A phenylalanine on one of the target's strands lay against the starting nanobody's CDR2 loop, in a site rich in aromatic and leucine side chains. The target was a KIB1-4 beta-propeller domain-containing protein from Brassicaceae, possibly a single domain of it. Nothing was measured at the bench: the structures were predicted, and each effect was judged from the model's rating of the interface.

Target sequence: MLDKCSMTNHLVESPCGELFFIKWYTQCIHKEDEDGDLEFIHSSTKRFMVFRQDGMSKDFCYTEDIGDLCIFLSESEAFCVKTSLYPGLKPNSIYYLGPRLGSYDLASGTNSPFLYPFDLFSEF

Starting nanobody: EVQLVESGGGLVQAGGSLRLSCAASGSLSDSLVTGWYRQAPGKQRVVVASIWLERLKIYSNSVKGRFTISRDNAKNTVYLQMNSLKPEDTAVYYCWLLDFGEKLYWGQGTQVTVSS

Folding the sequences together gives this model.
Amino acid sequence: MLDKCSMTNHLVESPCGELFFIKWYTQCIHKEDEDGDLEFIHSSTKRFMVFRQDGMSKDFCYTEDIGDLCIFLSESEAFCVKTSLYPGLKPNSIYYLGPRLGSYDLASGTNSPFLYPFDLFSEF
Amino acid sequence: EVQLVESGGGLVQAGGSLRLSCAASGSLSDSLVTGWYRQAPGKQRVVVASIWLERLKIYSNSVKGRFTISRDNAKNTVYLQMNSLKPEDTAVYYCWLLDFGEKLYWGQGTQVTVSS
């Protein structure tokens, strides 16, 4: 399944100096126009995989638990915060700014695009 | 529970500048994301610029280098400085805010018209 998605790689450092490597999987959404040609509409986030660097071996190990941390991720930039600094922010999550905004729960693997009364798209 | 009111739109010649303002009724420090989107007639709504947790500013490629988003928490106001305006920037510009409860708010918009 993931082999059929587009994927980007991201590196982010936590406030405590931990390194995380993130794979961001998206699927391009297309529609047929009146002539039968495919027209790109937007990309849809499908999944993230997060890898924590071990402090001793320096290897990156898959994880679904980053504790009280939260990662903010766009195509070009990333940062990580402790959720104790921001009441209401969901721990162990990724908030992403792609063609659509959303959150991703690492423990459950649940992708929750933010619901709008209208579609918002990025010009990327 | 949060109200957003945009101002600063108008008619301007190509190459000109405008500064949009968005006054919020609540504290901006309680926001996860604040930003601007625009909608031209017959077009989709497009995110133009956003600020995440007062730290990360993100711009669409069509406005990078020309537009600057900023915010003033003391005035509960978000700004969009628009320089080197082009006719294709003509749209209604809306301020938007996502709070920590993941509830989305937007204003009624301000018209920007760039004549050639």

That phenylalanine was target F79. Nearby, CDR1 rested on target F72 and Y95, while CDR3 and the framework met the target's loops. Numbering ran sequentially along each chain, not by an antibody scheme. Each round mutated the best binder so far, called the parent.

Round 1 combined L to V at position 32 in CDR1 with W to N at position 52 and R to G at position 55 in CDR2. The leucine had touched target F72 and Y95, the tryptophan target F72, F79, L97 and L101, and the arginine target F79. The variant ranked far worse and was dropped. The model could not place it reliably. Loss of nonpolar surface was a likely cause, though no single mutation could be blamed.

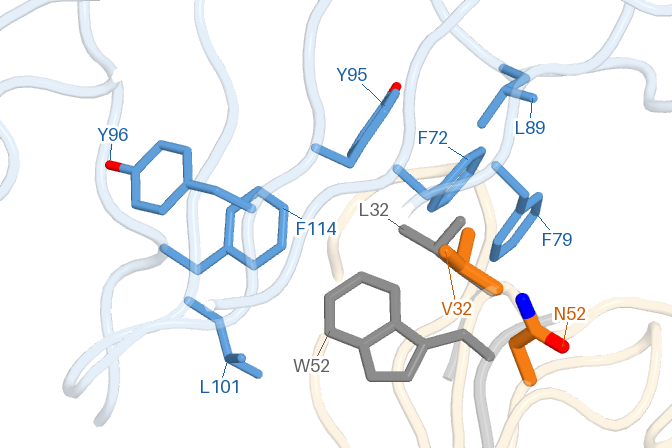
W to N at position 52 and L to V at position 32, overlaid on the parent's pose near target F72, F79 and Y95, with old side chains gray, new ones orange and target residues blue. In every panel, a dashed line is a polar contact in that particular model; a bond that most other predictions lack is treated as absent in the text.

Round 2 changed L to W at position 104, where CDR3 lay against target Y116. Predicted affinity increased, and the variant became the parent. The tryptophan kept that contact, added target P117 and hydrogen-bonded to the backbone of target L115. An indole offers a broad face and an NH donor, both of which probably suited this loop.

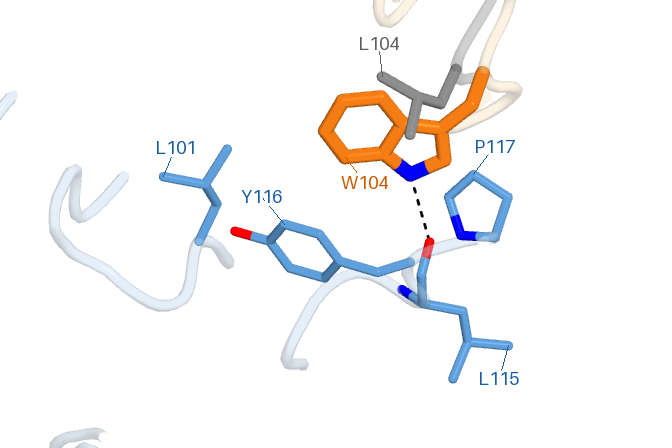
L to W at position 104, beside target L115, Y116 and P117.

Round 3 tried L to P at position 98, a CDR3 residue resting on target F114. It was predicted to be strongly deleterious and was discarded. The proline made no lasting contact, and binder L32 exchanged target F72, Y95 and F114 for target L89. Proline's constrained backbone may have reshaped CDR3 and disturbed neighboring CDR1.

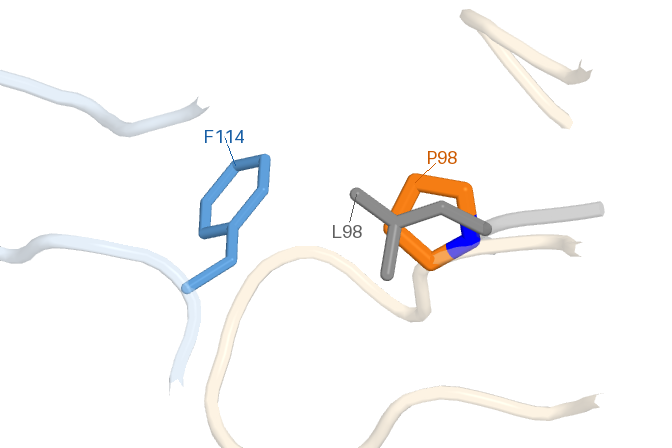
L to P at position 98, beside target F114.

In round 4 the mutation was F to S at position 100, whose ring in CDR3 had covered target G88 and L89. The variant underperformed in silico, so the parent stayed. Serine reached only target G88 and was presumably too small and polar to cover the adjacent leucine.

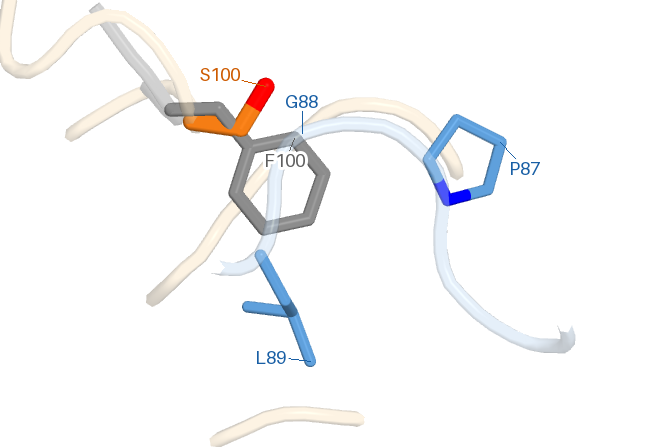
F to S at position 100, beside target P87, G88 and L89.

Round 5 grouped L to I at position 32, Y to F at position 59 in CDR2, and F to W at position 100. On the target, the leucine had contacted F72, Y95 and F114, the tyrosine had grazed F124, and the phenylalanine had covered G88 and L89. The set ranked worse and was not kept. The tryptophan added target Y86, but the isoleucine only brushed its partners and position 59 had no persistent contact. Looser CDR1 packing was one possible cause.

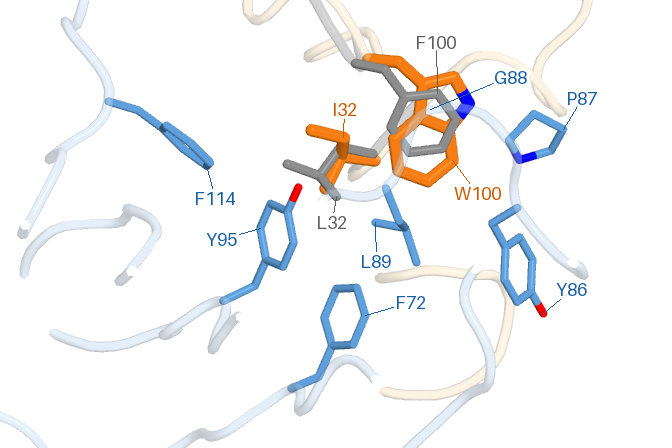
F to W at position 100 and L to I at position 32, near target F72, Y86, L89 and Y95.

Round 6 made L to M at position 56, a CDR2 residue against target E77 and F79. This was predicted to stabilize the complex and was carried forward. Methionine kept both contacts and added target A78, suggesting that a longer, unbranched chain lay better along the strand.

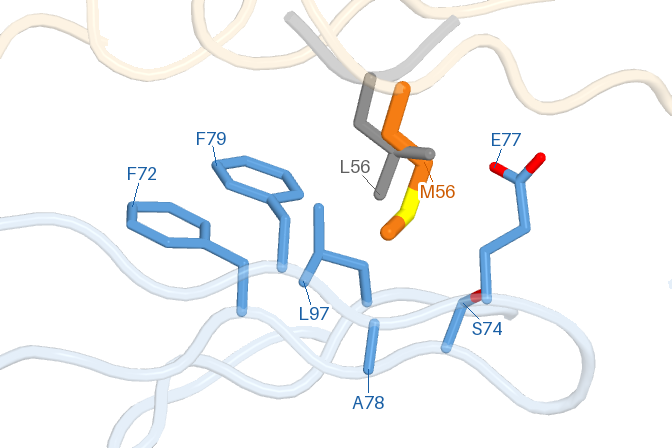
L to M at position 56, beside target E77, A78 and F79.

Round 7 tested M to V at position 56, replacing the chain that spanned target E77, A78 and F79. Predicted affinity decreased, and methionine stayed. Valine missed target A78, and binder S62 lost a hydrogen bond to target E123. Reach again seemed to matter.

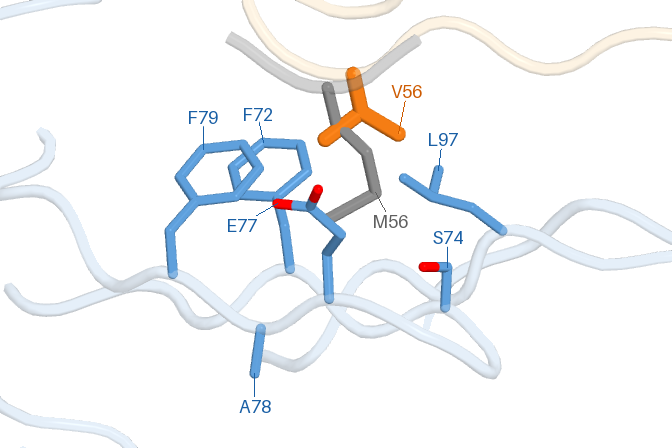
M to V at position 56, beside target E77, A78 and F79.

Round 8 paired V to M at position 33, a CDR1 residue with no regular partner, and F to M at position 100, over target G88 and L89. The pair outperformed the parent in silico and replaced it. Binder M33 reached target L101, while M100 kept the old contacts. Binder W52 gained target L73, F79 and Y96, although framework hydrogen bonds to target F121 and E123 disappeared. Better nonpolar packing may have outweighed those losses, but this round did not separate the mutations.

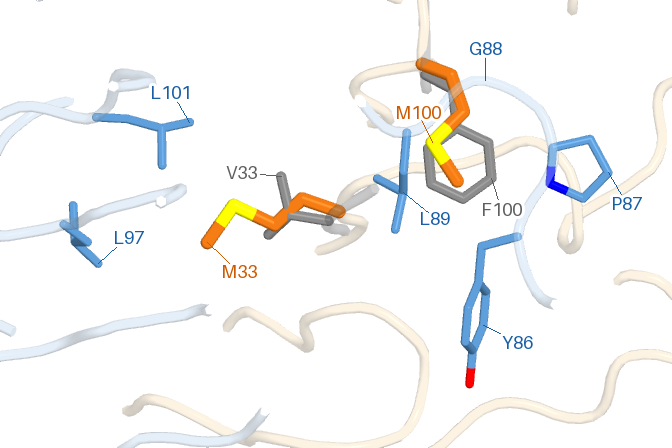
F to M at position 100 and V to M at position 33, near target G88, L89 and L101.

Round 9 introduced W to F at position 52, where the indole had contacted target F72, L73, F79, Y96, L97 and L101. The mutation was predicted to destabilize the complex and was rejected. Of those partners, phenylalanine retained only L97. The smaller ring apparently could not span the patch.

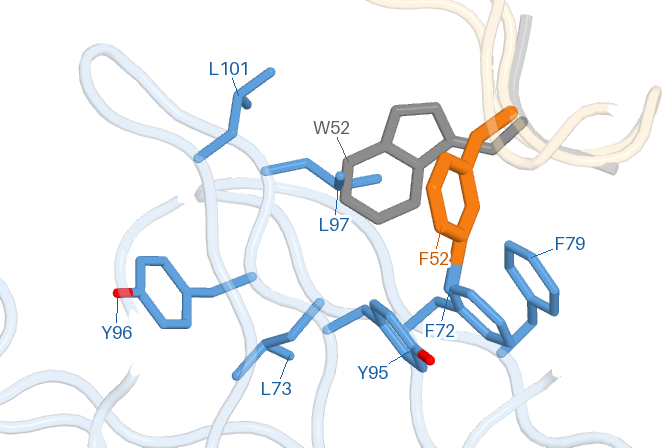
W to F at position 52, among target F72, F79, L97 and L101.

Round 10 combined L to I at position 32, L to E at position 53 in CDR2, and Y to N at position 59. Binder L32 had touched target F72, Y95 and F114, binder L53 had sat among target F72, F79 and Y86, and binder Y59 had skimmed target F124. The variant ranked far worse and was set aside. The pose shifted: isoleucine met target F72, L89 and Y95, while glutamate only grazed target Y86 and asparagine target F124. Placing a charge among aromatic rings was a plausible cost, though not an isolated one.

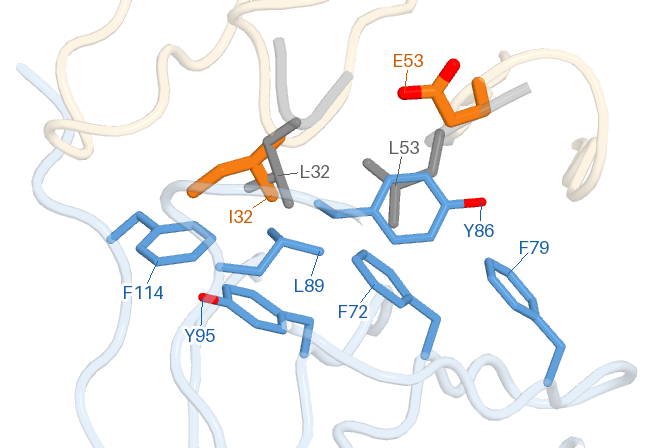
L to I at position 32 and L to E at position 53, near target F72, F79, Y86 and Y95.

Round 11 made only L to Y at position 53, amid target F72, F79 and Y86. Predicted affinity decreased sharply, and leucine remained. Tyrosine touched target F72, Y86 and L89 but not F79, and binder M56 lost target A78. The larger, rigid side chain probably fitted the cluster poorly.

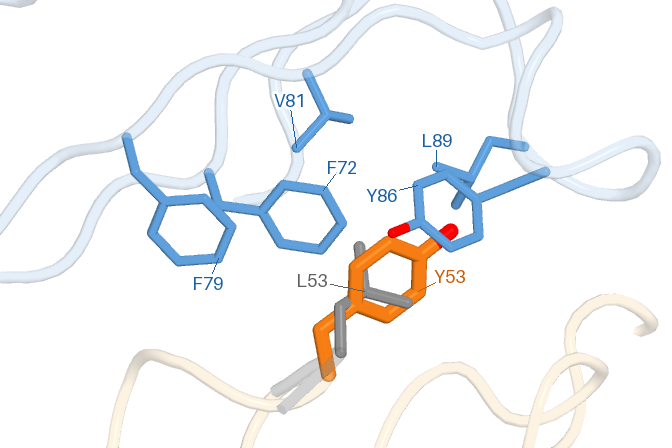
L to Y at position 53, among target F72, F79, Y86 and L89.

Round 12 tried M to F at position 100, restoring the starting residue where methionine had covered target G88 and L89. The reversion ranked worse and was dropped, which supported methionine in its own right. The ring kept both contacts and even added target Y86, so contacts did not explain the result.

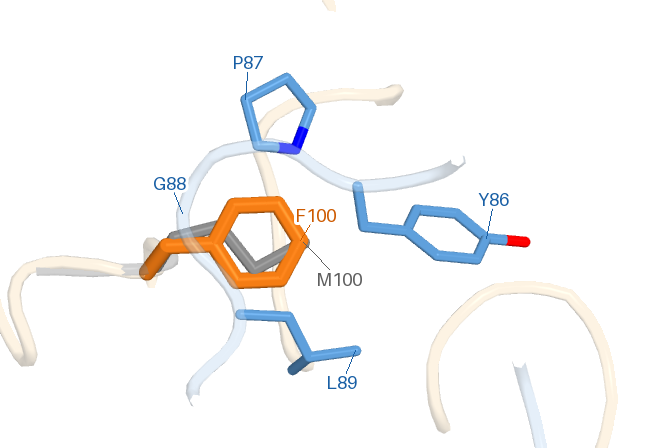
M to F at position 100, beside target Y86, G88 and L89.

In round 13, L to R at position 53 replaced the leucine lying against target F72, F79 and Y86. The variant underperformed by a wide margin in silico, leaving the parent unchanged. Arginine touched the same rings, but binder W52 lost target L73 and binder M56 lost target A78. Its charge and length were likely hard to accommodate.

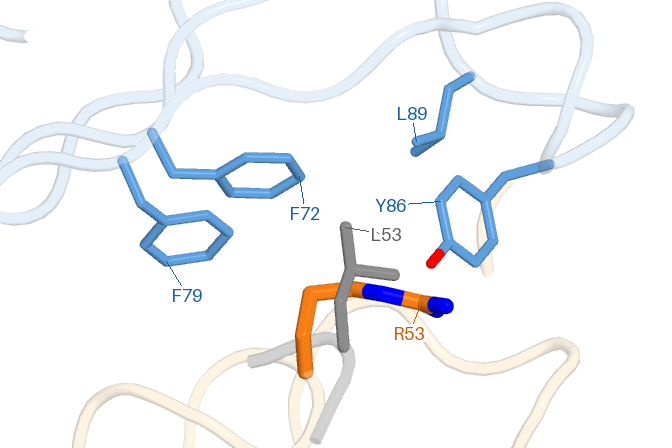
L to R at position 53, among target F72, F79 and Y86.

Round 14 changed E to D at position 102, a CDR3 residue that had formed a salt bridge with target K90 and leaned on target F114. The mutation was predicted to be deleterious and was not retained. Aspartate lost the bridge and scarcely reached target F114. With charge unchanged, the shorter chain was the likely cause.

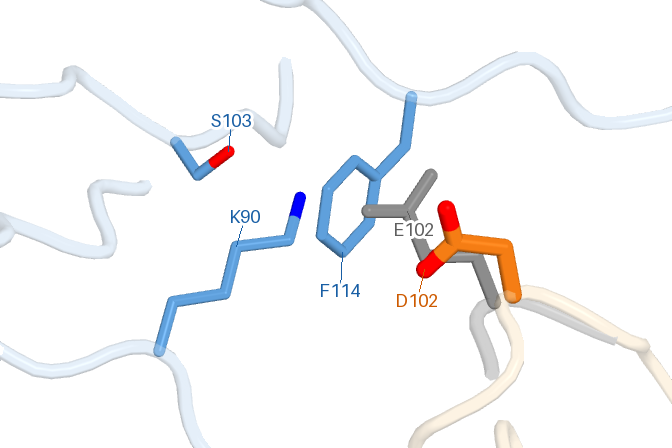
E to D at position 102, near target K90 and F114.

Round 15 joined S to Q at position 50 in CDR2 with E to W at position 102. The serine had brushed target F124, and the glutamate had engaged target K90 and F114. The pair ranked worse, and the parent stood. Glutamine made only glancing contacts. Tryptophan met target Y95, L101, G102 and F114, but the salt bridge went, as did the hydrogen bond from binder W104 to target L115. Its bulk may have displaced neighbors, though the glutamine could also have contributed.

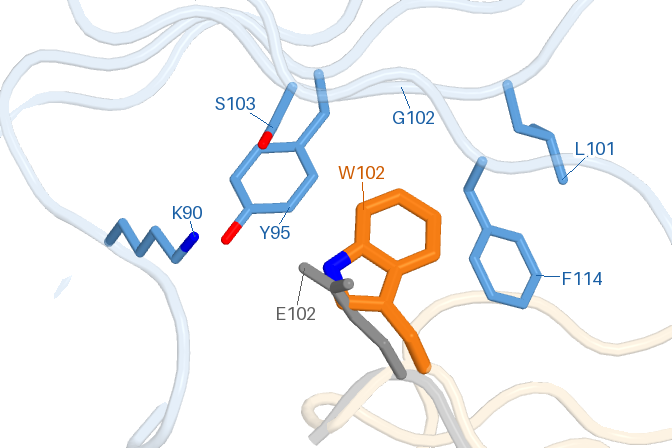
E to W at position 102, near target K90, Y95, L101 and F114.

Round 16 altered CDR3 with W to I at position 96, G to R at position 101 and E to K at position 102. Only the glutamate had held consistent contacts, with target K90 and F114. The combination was predicted to be beneficial and became the parent. Lysine kept target F114 without the salt bridge, isoleucine lightly touched target F118 and L120, and arginine found no stable partner. Binder Q44 now met target F121, and binder R45 and V47 regained backbone hydrogen bonds to it, while binder M33 and W52 gave up some packing. Less bulk at position 96 may have let the target's terminal loop settle against the framework, but no mutation was tested alone.

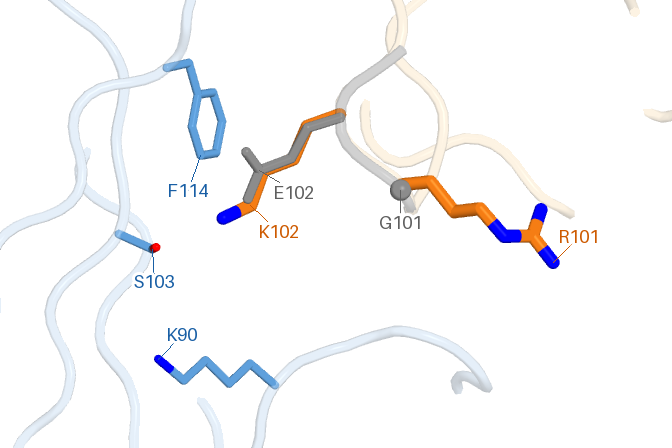
E to K at position 102 and G to R at position 101, near target K90, S103 and F114.

The round 16 design was the best overall and ranked far better than the start, with a confidently predicted interface. Its new residues were M33, M56, I96, M100, R101, K102 and W104.

Final nanobody: EVQLVESGGGLVQAGGSLRLSCAASGSLSDSLMTGWYRQAPGKQRVVVASIWLERMKIYSNSVKGRFTISRDNAKNTVYLQMNSLKPEDTAVYYCILLDMRKKWYWGQGTQVTVSS

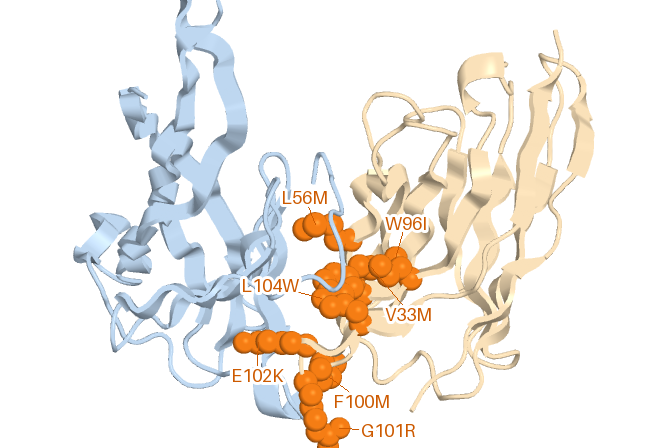
The whole final complex, with the target pale blue, the binder pale orange and side chains that differ from the start as orange spheres.

The predictions favored nonpolar side chains closely matched to the target's aromatic patches. In CDR2, that meant tryptophan at position 52 spanning target F72, L97 and L101, leucine at 53 among target F72, F79 and Y86, and methionine at 56 along target E77 to F79. Leucines at binder positions 32 and 98 covered target F114, although position 32 was never varied alone. CDR3 did best with methionine at 100 and a hydrogen-bonding tryptophan at 104. Position 102 appeared to suit a long, flexible chain reaching target F114, with the salt bridge dispensable in the final combination. Binder R45 and V47 paired with the backbone of target F121. The predictions went most strongly against charge or a bulky ring at position 53, proline at 98, and shrinking positions 32, 52 and 55 together. They also disfavored shorter side chains at 52, 56 and 102, and serine or a return to phenylalanine at 100.